# Designing a minibinder against Henriciella aspartyl-tRNA synthetase

The target is aspartyl-tRNA synthetase from Henriciella, or possibly one domain of it.

Target sequence: MFTSCRLFLSACLIATAWQLATPPAAAQAVKVSQFSGKPVPRFESLRYSKVNGRIGPSGDHQIVWEYERAGLPVLVIKETRDWVQIRDPQGDEVWVHERLLTEPNHVLITRDIILRRKPQTGSIGRAKLQAGVLAELEGCEERWCEVRAGDYRGWVDKPSLWGLNTETAGL

Starting binder, the first template: MRRRPRYFTVSVLFRGDSPLPGELPRFEARTEAEARRAFRAYLRRLRRAGYRVAGLNAQDLTPYFAAAPEARR

The two are predicted to dock like this:
């Protein structure tokens, strides 16, 4: 390729430097929990419309937040046998009892996006969803997920969603 | 809760091949009635601008961002 290609111009050096600026640890360090048998970190949803977030992993710990939204996506970052440390959409970290979580059922829209009629670029736009909308997750295909925001159902691209696990996104 | 501003996001459903607006407003309101007035004004602006709006849905995000405990304790 390069007649003047030096060993210093190897793509490996450039790629290595770029890899050192990798995304948050959630993308790099997934381990299966001995307590749940599930990956950590992972997304889940709040099971109930009232969930107490505590400063520590027991019912004796002070409540710091009261969450009031069933389905709210949260990132599980640490587990004990009965208690789970979560990171909420604002980045606050709290402990909740494991029974207060359930399989992911909502996603957070992270930027203003077009809700499309079909799972493809250029498909007719049915709606525009503002960043901050919580949408029910109906299902995913390769690069697209079908969501429901109120009475509006359609397809959005996966990178605009927060609350998807890697396996769900990969289907 | 009484002192939290209320934040509303919007989703706008369009008919068929309607053009789509670039930026959607975020409403901050003290009451739902105030927010509804703002939504109606926005809807009128969209229609005047030639958008074919089929529906408008707003989510109140306030319960999701629960009040800081120090305000109550």
């Amino acid at each position: 390729m390069f007649t003047s290609c030096r060993l210093f111009l190897s793509a490996c050096l450039i790629a290595t430097a770029w890899q050192l600026a990798t995304p948050p640890a959630a993308a790099q360090a997934v381990k299966v929990s001995q307590f749940s048998g599930k990956p950590v970190p992972r997304f889940e949803s709040l099971r109930y419309s009232k969930v107490n977030g505590r400063i520590g992993p027991s019912g004796d710990h002070q409540i710091v937040w009261e969450y009031e939204r069933a389905g709210l996506p949260v990132l599980v970052i640490k587990e004990t046998r009965d208690w789970v440390q979560i990171r909420d959409p604002q980045g606050d970290e709290v402990w909740v009892h494991e029974r207060l979580l359930t399989e992911p059922n909502h996603v957070l829209i992270t930027r203003d996006i077009i809700l499309r009629r079909k799972p493809q670029t250029g498909s007719i736009g049915r709606a525009k969803l503002q960043a901050g909308v919580l949408a029910e997750l109906e299902g995913c295909e390769e690069r697209w997920c079908e969501v429901r925001a109120g009475d509006y159902r359609g397809w959005v691209d996966k990178p605009s969603l927060w609350g998807l696990n890697t396996e769900t996104a990969g289907l | 809760m009484r002192r939290r501003p209320r934040y509303f996001t919007v989703s706008v459903l369009f008919r068929g091949d309607s053009p789509l607006p670039g930026e959607l407003p975020r409403f901050e309101a003290r009451t739902e009635a105030e927010a509804r007035r703002a939504f109606r004004a926005y809807l009128r602006r969209l229609r005047r601008a030639g958008y074919r709006v089929a529906g408008l849905n707003a989510q109140d995000l306030t319960p999701y961002f629960a009040a800081a405990p120090e305000a109550r304790r």

Every structure and outcome here is a prediction, and none comes from measurement.

## Design 1: F65->H

What happens when a binder loop trades phenylalanine for the more polar histidine?

Result: The design scores below the template. Binder F65 rests against target Q90, but the variant cannot be placed reliably on the target, so the cause is unclear.

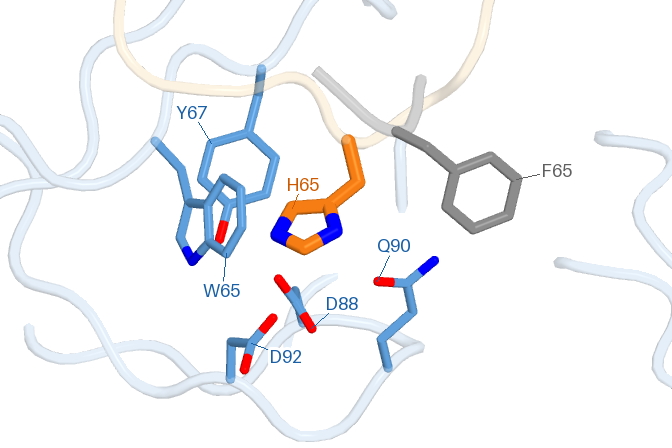
F65->H near target W65, Y67 and Q90, with the old side chain gray, the new one orange and target residues blue. Only one of the repeated predictions is pictured each time, with dashes for its possible hydrogen bonds; the text follows the consensus of the predictions, so the two can differ.

## Design 2: L13->A

Can the binder's first strand spare most of a leucine?

Result: The change is predicted to strengthen binding greatly, and this design becomes the template. L13 lies against target R126 and Y152, while alanine keeps only Y152. Binder T9 gains a hydrogen bond to the target's A131 backbone. This strand pairs with a target strand, and a smaller side chain may let the two settle together.

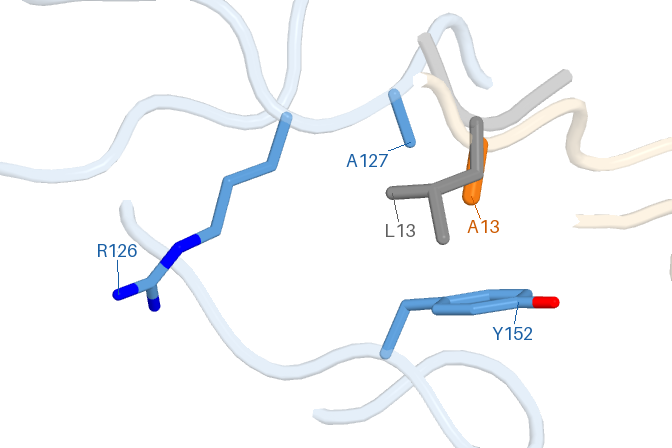
L13->A beside target R126, A127 and Y152.

## Design 3: T9->I

Does the same strand need the hydroxyl of T9?

Result: The design comes out level with the template, which stays. Isoleucine cannot make threonine's hydrogen bond to the target's A131 backbone, but it keeps contact with G132 and V133 and adds Q130, perhaps compensating.

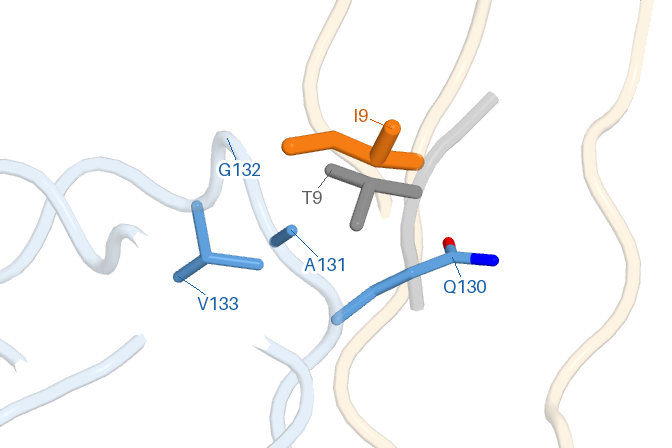
T9->I with target Q130, A131, G132 and V133.

## Design 4: S11->A + G55->A + L56->I

What do modest changes in the first and third strands do together?

Result: The design scores far below the template. Binder A11, like serine, only grazes the target. A55 now leans on target Y152, while I56 loses leucine's faint contact with it. These small differences do not explain the drop or single out a change.

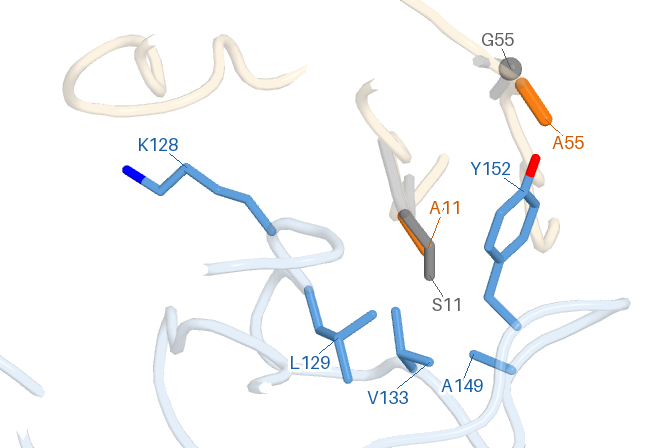
S11->A and G55->A near target L129, V133, A149 and Y152.

## Design 5: V10->I + F14->M + P21->N

How does the binder take two strand changes and the removal of a loop proline?

Result: It is expected to be a much weaker binder. In the template, V10, F14 and P21 hydrogen-bond through their backbones to target Q130, R126 and K128, respectively. The variant has no dependable modelled position. Losing the aromatic ring or the rigid proline might unsettle these bonds, but neither is tested alone.

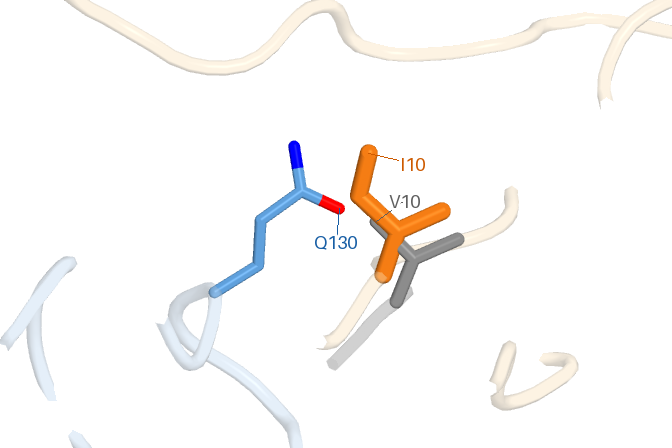
V10->I beside target Q130, with the variant laid onto the earlier pose.

## Design 6: L20->Y + E23->K + A68->I

What about two larger side chains and a charge reversal in the binder's loops?

Result: The design comes out far behind in the prediction. Y20 keeps leucine's contacts with target I114, G125 and K128, adds A127 and hydrogen-bonds to the G125 backbone. K23 brushes target D112 instead of K128, and I68 stays against target W65. Elsewhere, binder T9 loses its bond to A131. Local gains need not improve the whole, and the cause remains uncertain.

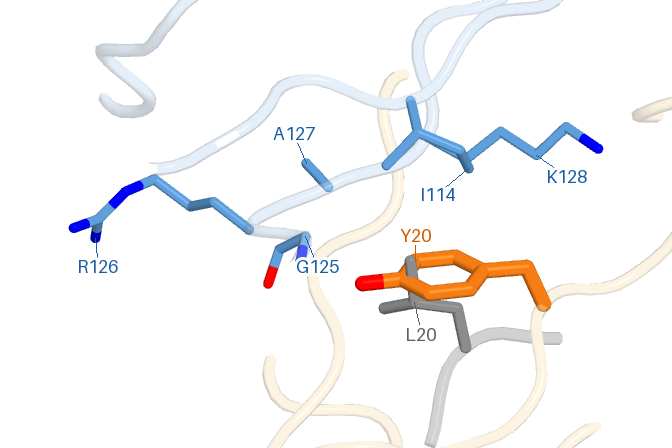
L20->Y among target I114, G125, A127 and K128.

## Design 7: Q59->V + D60->H + R72->L

Can three polar residues in the third strand and tail be replaced?

Result: The changes are predicted to impair binding severely, and no trustworthy complex emerges. In the template, Q59 touches target V133 and L134 and hydrogen-bonds to the L134 backbone, which valine's side chain cannot do. D60's backbone bonds to target R69, while R72 makes no lasting contact. Losing glutamine is a plausible but unproven cause.

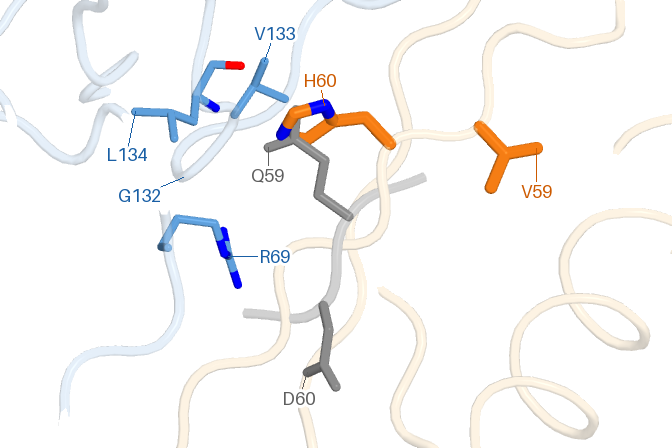
Q59->V and D60->H near target R69, V133 and L134, with the variant laid onto the earlier pose.

## Design 8: V10->A

Does side-chain size matter at binder position 10?

Result: The change is predicted to weaken binding. Alanine keeps the backbone hydrogen bonds to target Q130 but loses valine's packing against it, and binder T9 loses its bond to A131. Valine's branched side chain also favors strands, so it probably supports both shape and contact.

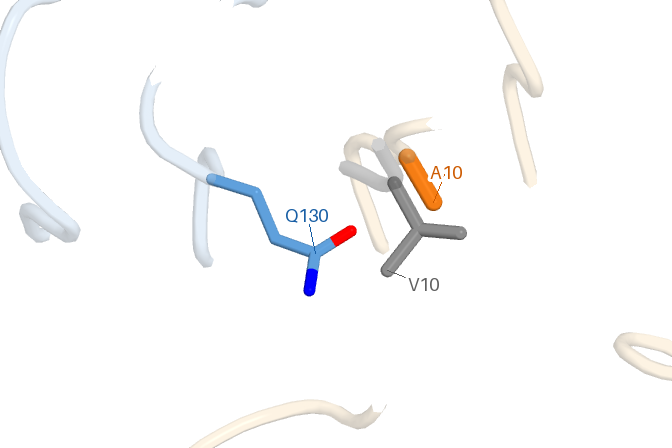
V10->A beside target Q130.

## Design 9: P63->K

What does lysine do in place of proline in the loop after the third strand?

Result: The design scores above the template and replaces it. P63 has no stable contact, whereas K63 forms a backbone-to-backbone hydrogen bond with target E68. Proline is rigid and lacks an amide hydrogen, so removing it may free the loop to pair with the target.

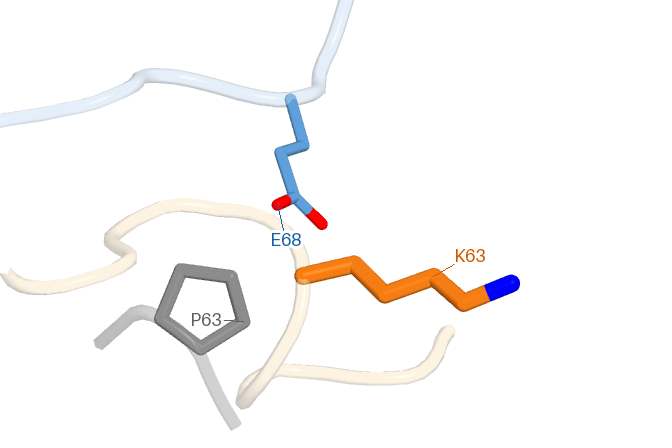
P63->K near target E68, with the old binder laid onto the new pose.

## Design 10: A66->P

How does that loop respond to a proline further along?

Result: The design ties with the template and is not kept. Binder A66 pairs its backbone with target E66 and touches E68. Proline gives up both but rests against target W65 and E66, apparently an even trade.

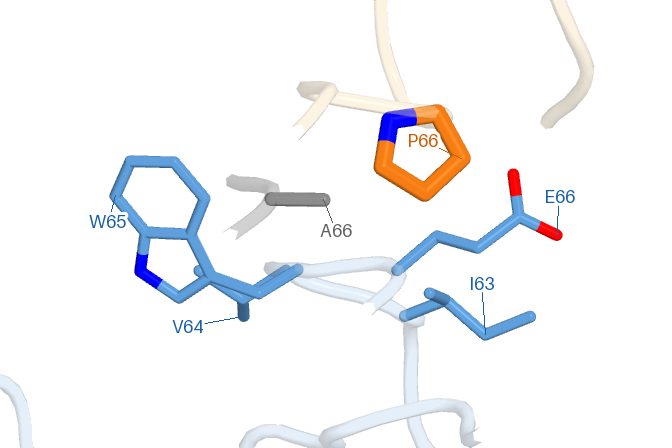
A66->P near target V64, W65 and E66, with the old binder laid onto the new pose.

## Design 11: V10->I + S11->V + F65->R

What comes of more hydrophobic bulk in the first strand, plus an arginine in the loop?

Result: The design is expected to be a stronger binder and becomes the template. I10 preserves valine's contacts with target Q130. Where serine hardly reaches the target, V11 nestles against L129, V133, A149 and Y152, a largely nonpolar patch that suits it. Binder R65 lies against target W65, replacing phenylalanine's contacts with L72, P89 and Q90. Binder N57 also gains hydrogen bonds to target D151.

Filling the patch is an appealing explanation, though no change is isolated. V10->I also appears in design 5, so a group's outcome says little about one member.

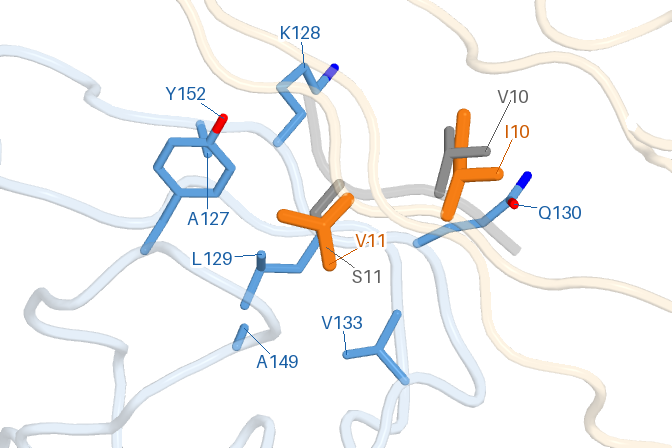
V10->I and S11->V with target L129, Q130, V133, A149 and Y152.

## Design 12: Q59->Y

Can tyrosine stand in for the third strand's glutamine?

Result: The design comes out behind in the prediction. Q59 hydrogen-bonds to target R69 and the L134 backbone. Tyrosine touches R69 and V133 but loses both bonds, reaching the G150 backbone instead. Glutamine's flexible amide seems the better match.

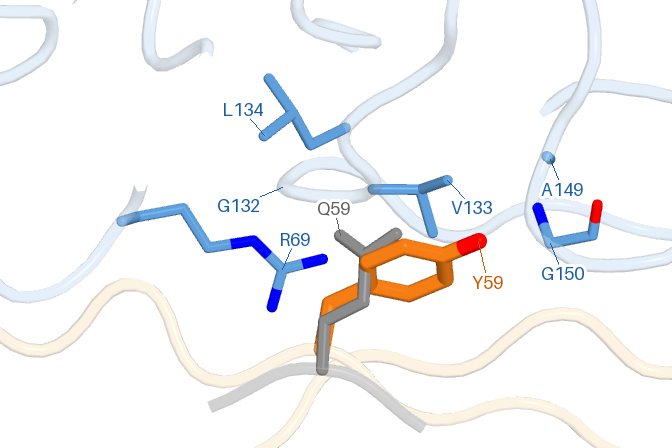
Q59->Y among target R69, V133, L134 and G150.

## Design 13: Y64->L

Does binder loop position 64 need an aromatic ring?

Result: The design scores about the same, and the template stays. Y64 pairs its backbone with target E66 and touches E68. With leucine the binder shifts, pairing with E68 and touching R69. The loop appears to have more than one workable arrangement.

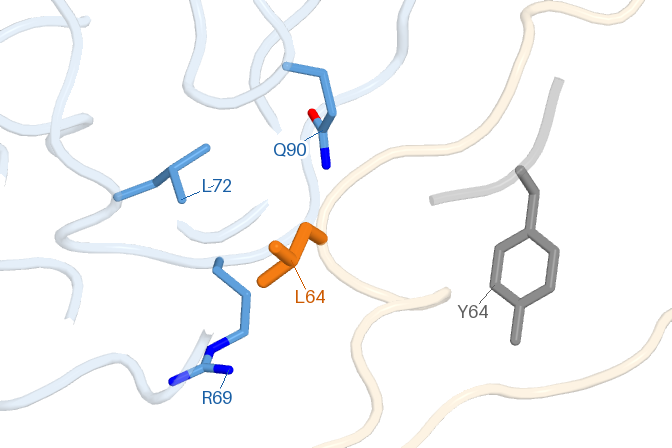
Y64->L near target R69, L72 and Q90, with the old binder laid onto the new pose.

## Design 14: T9->Y + I10->Y + Q59->V

What follows from two tyrosines in the first strand and a valine in the third?

Result: The changes are predicted to weaken binding sharply. Y9 keeps only target G132, and Y10 loses the backbone bonds to Q130. V59 touches R69 but lacks glutamine's hydrogen bonds. Binder F14 also loses its pairing with target R126. The rings may pry the strands apart, though the glutamine's loss could contribute.

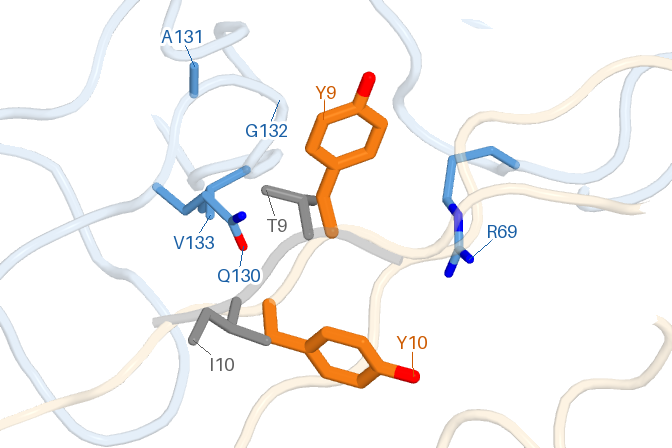
T9->Y and I10->Y near target Q130, G132 and V133.

## Design 15: N57->H

What does histidine do in place of the third strand's asparagine?

Result: Predicted binding is about unchanged, so the template stays. N57 hydrogen-bonds to target D151 and its backbone. Histidine instead lies against A149, G150 and Y152, and this packing may offset the lost bonds.

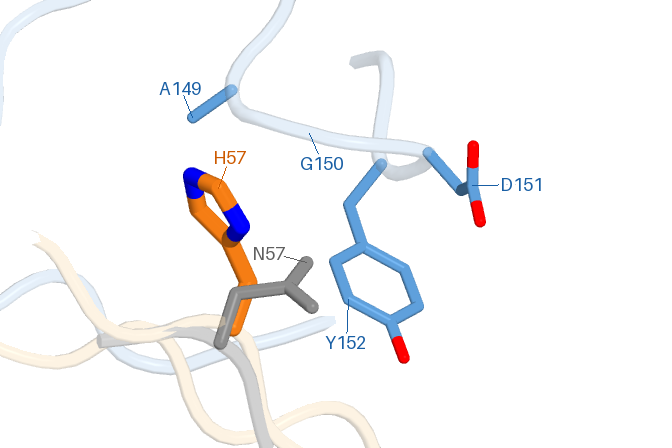
N57->H with target A149, G150, D151 and Y152.

## What the target wants from a binder

The best is design 11, which carries V10->I + S11->V + L13->A + P63->K + F65->R and scores far above the starting binder.

Final sequence: MRRRPRYFTIVVAFRGDSPLPGELPRFEARTEAEARRAFRAYLRRLRRAGYRVAGLNAQDLTKYRAAAPEARR

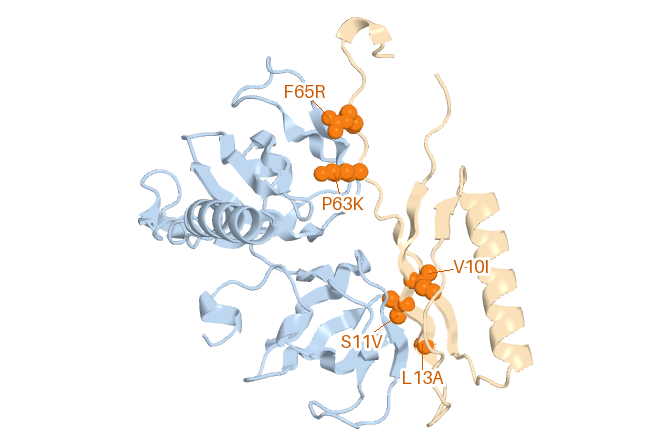
The final complex, with the target pale blue, the binder pale orange and side chains that differ from the start as orange spheres.

The predictions favor strand pairing, with the backbones of binder I10, V12 and F14 bonded to target Q130, K128 and R126. Along that strand they favor a branched hydrophobic residue at 10 and, most clearly, a small one at 13, beside target Y152. Valine at 11 fits the nonpolar patch around target L129 and V133, though it is never tested alone.

Glutamine is preferred at binder 59, where it bonds to target R69 and L134. Lysine beats proline at 63, and in the final model it forms salt bridges with target D88 and D92, while the loop's backbone pairs with target V64 and E66. Binder positions 9, 57, 64 and 66 each tolerate the single change tried.

The predictions argue against leucine at 13, alanine at 10, tyrosine at 59 and histidine at 65. Tyrosines at 9 and 10 and valine at 59 also look risky, although they appear only alongside other changes.